# Tuning a minibinder against YtfP

The target is YtfP, a gamma-glutamylcyclotransferase family protein from Escherichia coli.

Target sequence: MRIFVYGSLRHKQGNSHWMTNAQLLGDFSIDNYQLYSLGHYPGAVPGNGTVHGEVYRIDNATLAELDALRTRGGEYARQLIQTPYGSAWMYVYQRPVDGLKLIESGDWLDRDK

Starting minibinder: SEEEEEEERIVREALRELRRMLMRENGMSEEEAEEIMEPLRARLEGLSYREKIAVIIAWFFFFSSR

In silico complex, binder last:
Amino acid sequence: MRIFVYGSLRHKQGNSHWMTNAQLLGDFSIDNYQLYSLGHYPGAVPGNGTVHGEVYRIDNATLAELDALRTRGGEYARQLIQTPYGSAWMYVYQRPVDGLKLIESGDWLDRDK
Amino acid sequence: SEEEEEEERIVREALRELRRMLMRENGMSEEEAEEIMEPLRARLEGLSYREKIAVIIAWFFFFSSR
Repeated sequence: MRIFVYGSLRHKQGNSHWMTNAQLLGDFSIDNYQLYSLGHYPGAVPGNGTVHGEVYRIDNATLAELDALRTRGGEYARQLIQTPYGSAWMYVYQRPVDGLKLIESGDWLDRDK
Repeated sequence: SEEEEEEERIVREALRELRRMLMRENGMSEEEAEEIMEPLRARLEGLSYREKIAVIIAWFFFFSSR
């Protein structure tokens, strides 16, 4: 299973030895989405922009837990997207973004700009 | 057993690493991080080692780039 996450986990060998079931495949940017801040977390919604992220391969158990976390209360919905690494699941924010901070760069790591 | 002790150490390390990320990268206070870590620890109760690691990985992804 592949997922698109729209922030960057720091790629650190040796710091993530316990993450044996998650493999970084590479960087990817998806057009026609905008990134908003929800406070401590981002939300991507359809819009006229680009969202930068990473594609990971994960096992089914991790995907099931992540899916339950992200879709709880209807806040995110899972959408299949195409990437150079194959199809991947993207979690798209489902609630209104009126009044939330637009992250103009499309990169969560740049959110303080 | 030695294997079980090693697995317990690895789980504790993964949890410490997640808490560190919440505070350093997501900007959470100790109280905010604990509000996440407490339900996670409860979620892990009774799970096998492999299940615990899968859950922790999912929570790591969930909070690092939701």

Every structure and binding effect here is computed, not measured.

## Trial 1: S65A and R66Q

Would the S65A, R66Q variant bind more weakly than the starting design, or more strongly? Probably neither; the predictions are roughly equal.

At the binder's tail, A65 settles against target V5. Q66 gives up the arginine's contact with target Y41 to reach Y6, R70, Y76 and Y91, hydrogen bonding to Y6. The new contacts bring no clear advantage, so the starting design stays.

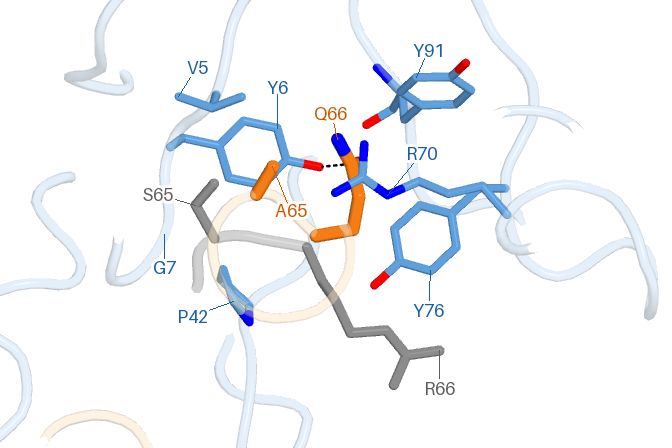
R66Q and S65A, with old side chains in gray, new ones in orange, and target residues including V5, Y6 and Y76 in blue. The close-ups each come from a single predicted structure, whose polar contacts are dashed; some don't hold up in repeat predictions, and the text doesn't count them.

## Trial 2: F63Y, S65A and R66Q

Do F63Y, S65A and R66Q strengthen, weaken or preserve binding? They strengthen it slightly, by this prediction.

Only F63Y, in helix 3, separates this variant from the previous one, so it probably supplies the edge. Either ring rests on target Y41, and no contact directly explains why a hydroxyl helps, although neighboring binder S64 gains a backbone hydrogen bond with target S8. All three substitutions carry forward.

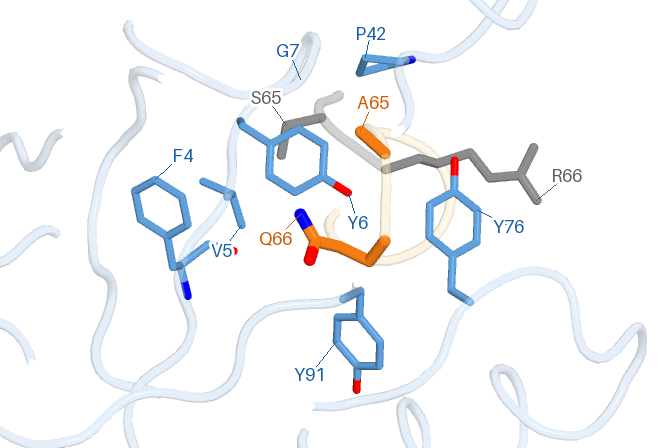
R66Q and S65A near target Y6, G7 and Y76.

## Trial 3: N26Y, A58L and F62K

True or false: N26Y, A58L and F62K strengthen binding. False; predicted binding gets far weaker.

In helix 1, Y26 adds packing against target S8, H40 and Y41. In helix 3, L58 puts a larger side chain against target T62, E65 and L66, while K62 loses the phenylalanine's packing on target L66 and R70. Crowding at position 58 or a positive charge near target R70 could be responsible, but neither is tested alone. None is kept.

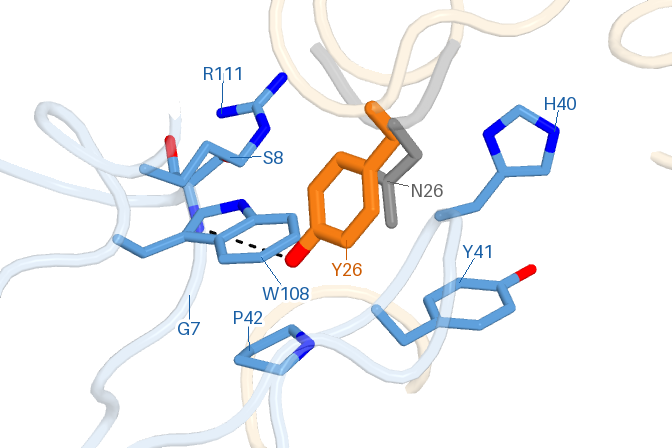
N26Y beside target S8, H40 and Y41.

## Trial 4: E13S, G27Y and I57S

Does binding get worse or better with E13S, G27Y and I57S? Most likely neither, the prediction says.

In helix 3, S57 loses the isoleucine's contacts with target W18, A22 and T62 but hydrogen bonds to N21. Y27, in a binder loop, reaches target R111 and D112, while binder S13 only grazes the surface. Gains in the loop may offset the lost hydrophobic packing, and the design stays unchanged.

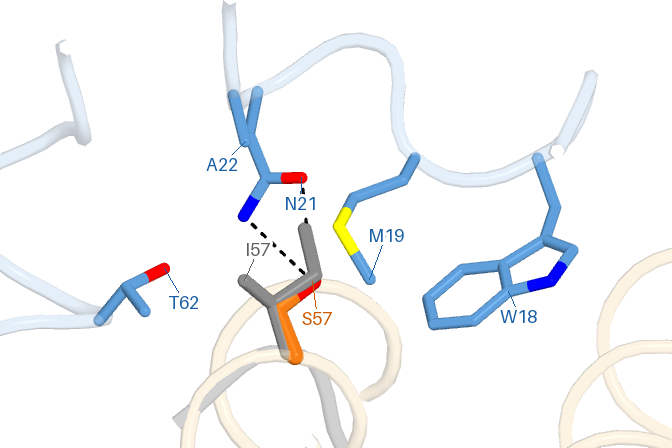
I57S among target W18, M19 and N21.

## Trial 5: F62Y, Y63F and A65S

True or false: compared with the best design so far, F62Y, Y63F and A65S change binding very little. True, as modelled.

All three sit at the end of helix 3. Y62 keeps target L69 and R70 but loses L66, F63 slips away from target Y41, and S65 makes only glancing contacts. This stretch seems to tolerate adding and removing hydroxyls, and nothing is adopted.

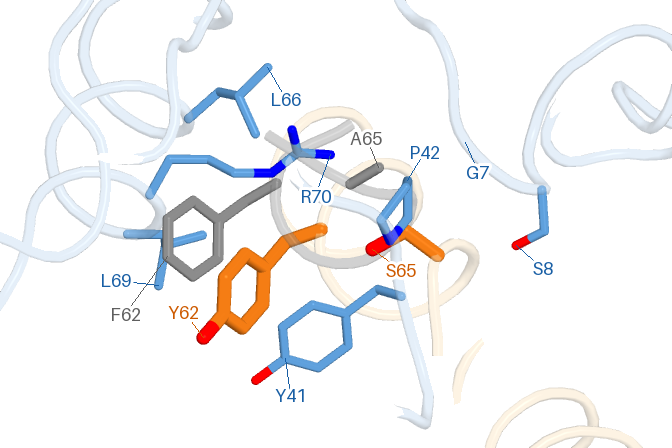
F62Y and A65S with target Y41, L66, L69 and R70.

## Trial 6: A65S and Q66R

Would the A65S, Q66R variant bind more weakly than the best design so far, or more strongly? Probably neither; computed binding is about equal.

This restores the original tail while keeping binder Y63. In place of faint contacts, S65 hydrogen bonds to target R70, and R66 forms a salt bridge with target E75 and lies against L38, Y41 and Y76. Contacts at a chain end may be too mobile to count for much. The binder keeps A65 and Q66.

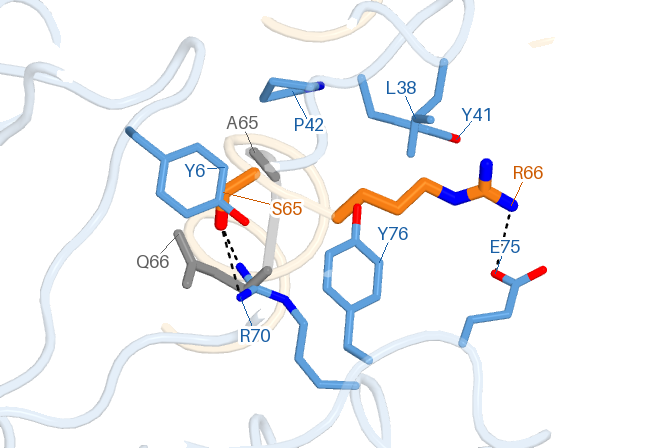
Q66R and A65S near target Y41, R70, E75 and Y76.

## Trial 7: E25K, G27Y and V55S

What is the best estimate for E25K, G27Y and V55S: is binding strengthened, weakened or preserved? Weakened, by this prediction.

In helix 1, K25 reverses a charge and loses the salt bridge to target K12, though nearby binder Y27 reaches target R111 and K113. In helix 3, S55 largely lets go of target E65, and binder W59 loses its hydrogen bond to that residue. Either the charge reversal or the looser packing could be the cost, and the set is dropped.

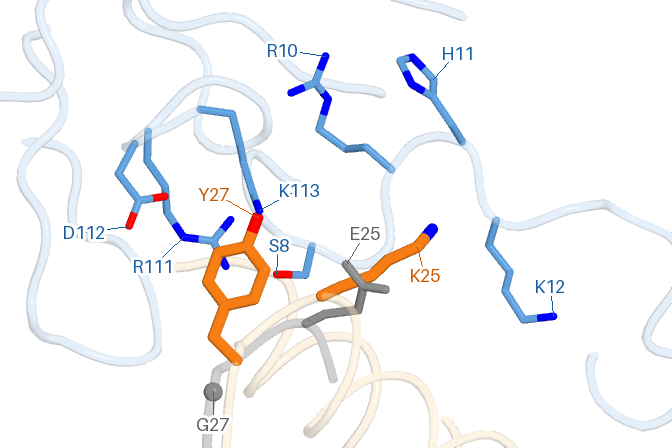
E25K and G27Y with target K12, R111 and K113.

## Trial 8: E25D, V55Y and Q66H

True or false: E25D, V55Y and Q66H strengthen binding. False; binding is predicted to weaken.

D25 keeps the negative charge but loses the salt bridge to target K12, perhaps because it is shorter. Y55 still meets target E65, now with much more bulk, and H66 rests against target Y41 and Y76. Elsewhere, binder R20 comes near the like-charged target R10, and binder F61 loses target I3, as it does in trial 7. No single cause stands out, and none of the three is kept.

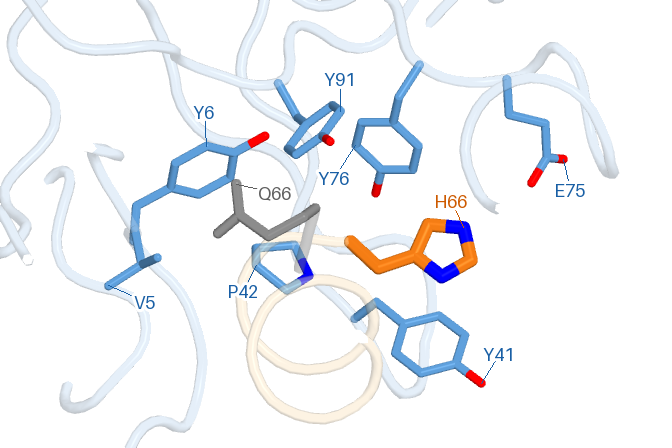
Q66H beside target Y41 and Y76.

## Trial 9: I57L and F61A

Is binding worse or better with I57L and F61A? Worse, according to the prediction.

From helix 3, F61 fills a hydrophobic pocket lined by target I3, V5, L9, M19, A22, Y56 and I58. Alanine gives up all of that packing, whereas L57 keeps most of the isoleucine's partners, including target W18. The emptied pocket is the likelier cause, and both substitutions are discarded.

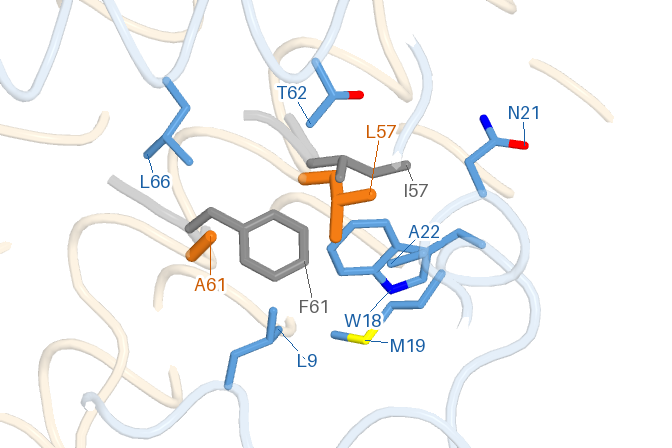
F61A and I57L among target L9, W18, M19 and A22.

## Trial 10: E25Y and F62A

True or false: compared with the best design so far, E25Y and F62A change binding very little. False; predicted binding improves.

Y25 trades the salt bridge with target K12 for packing against it, a natural pairing of a flat ring and lysine's long carbon chain. That bridge is evidently dispensable. A62 loses target L66 but still touches L69 and R70, suggesting that a ring is unnecessary there. The credit cannot be divided, and both carry forward.

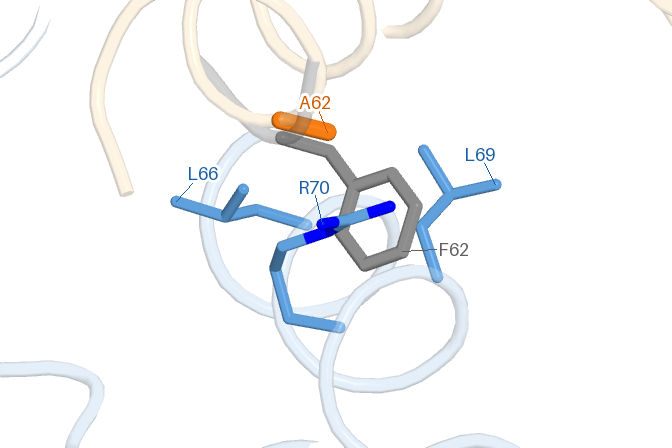
F62A against target L66, L69 and R70.

## Trial 11: M23L and A54S

Would the M23L, A54S variant bind more weakly than the best design so far, or more strongly? Slightly more strongly, as modelled.

In helix 3, S54 keeps the alanine's contacts with target A61 and T62 and adds a hydrogen bond to D59, whose carboxylate suits a small hydroxyl donor. Position 23, in helix 1, has no lasting target contact before or after. The serine is the more visible explanation, though it is not tested alone. Both are kept.

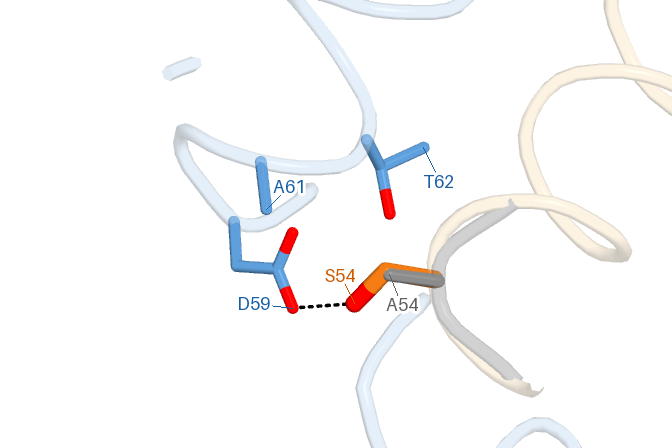
A54S with target D59, A61 and T62.

## Trial 12: F61L, A62F and Q66R

Should we expect F61L, A62F and Q66R to strengthen, weaken or preserve binding? They weaken it, by this computed estimate.

L61 keeps target I3, L9 and L66 but no longer reaches V5, A22, Y56 or I58. F62 finds no partners beyond the alanine's, while R66 adds a salt bridge with target E75. A less completely filled pocket, the restored ring at 62, or both may outweigh the tail's gains. The variant is set aside.

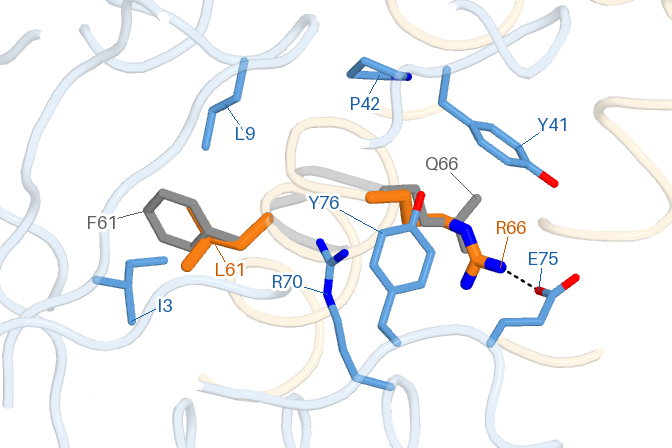
F61L and Q66R with target I3, L9, E75 and Y76.

## Trial 13: W59R, F60I and F61I

True or false: W59R, F60I and F61I strengthen binding. False; modelled binding gets far weaker.

Helix 3 loses a row of aromatic rings. R59 forms a salt bridge with target E65, but I60 loses target L9 and Q13, and I61 holds only target I3 and L66 in the pocket. Isoleucine is smaller and branches near the backbone, so it probably cannot cover what the rings do. Nothing carries forward.

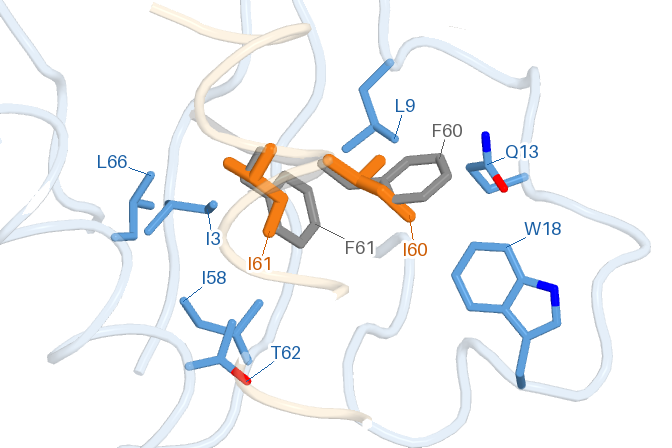
F61I and F60I among target I3, L9, W18 and L66.

## Trial 14: E17A, R50N and F61L

Does binding get worse or better with E17A, R50N and F61L? Most likely neither, going by the prediction.

In helix 1, A17 loses hydrogen bonds to target S16 and W18 but stays against the tryptophan. N50, in helix 3, just brushes target N21, and L61 retains only target V5 and Y56. Leucine is therefore tolerable in this combination. New packing by binder M21 and Y25 on target S8 may compensate, but the contacts do not settle it. The design is unchanged.

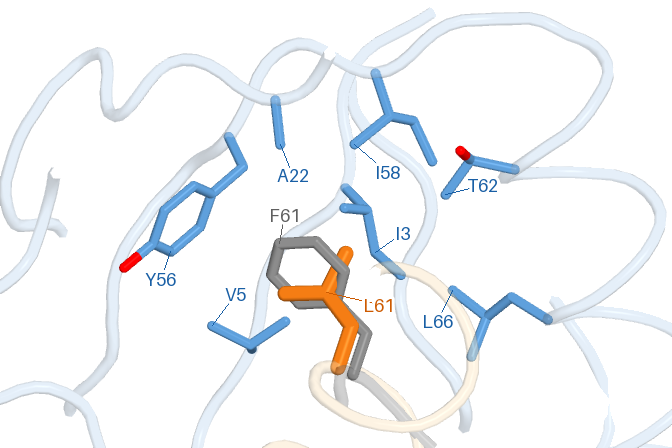
F61L with target V5, Y56, I58 and L66.

## Trial 15: E17Y, G27T and Q66V

True or false: compared with the best design so far, E17Y, G27T and Q66V change binding very little. True, as predicted.

Y17 stays on target W18 without the glutamate's hydrogen bonds, and T27 only skims target H40 and R111. V66 exchanges target Y41 for Y91 and makes backbone hydrogen bonds with Y6 and G7. Again the tail rearranges without evident benefit, and the substitutions are left behind.

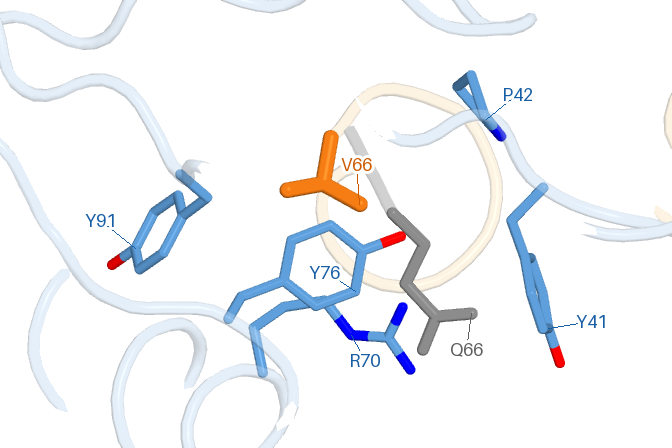
Q66V near target R70, Y76 and Y91.

## The final design

The overall best comes from trial 11 and carries M23L, E25Y, A54S, F62A, F63Y, S65A and R66Q. It is predicted to bind far better than the starting design, with moderate confidence in the modelled interface.

Final sequence: SEEEEEEERIVREALRELRRMLLRYNGMSEEEAEEIMEPLRARLEGLSYREKISVIIAWFFAYSAQ

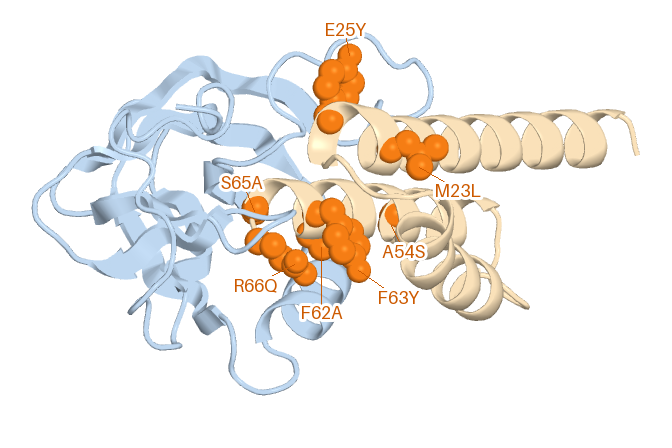
The final complex, with the target in pale blue, the binder in pale orange, and side chains that differ from the start as orange spheres.

## What YtfP wants from a binder

The predictions favor a hydrophobic face on helix 3, centered on binder F61 in the pocket around target I3, V5, L9, Y56 and I58. Variants with alanine or isoleucine there fare worse, and leucine at best breaks even, always alongside other substitutions. Binder I57 and F60 cover target W18, while binder V55, A58 and W59 lie along the target helix bearing E65.

Around that core, the favored design has a small hydrogen bond donor at 54 facing target D59, alanine at 62 together with tyrosine at 25 against target K12, and tyrosine at 63 on target Y41. Binder positions 17, 65 and 66 accept varied side chains.

The predictions discourage stripping the rings from positions 59 to 61. They also disfavor the combinations that replace V55 while putting lysine or aspartate at 25, or that enlarge 26 and 58 while putting lysine at 62. New salt bridges do not rescue the variants that lose pocket packing, so that packing appears to be the first thing to protect.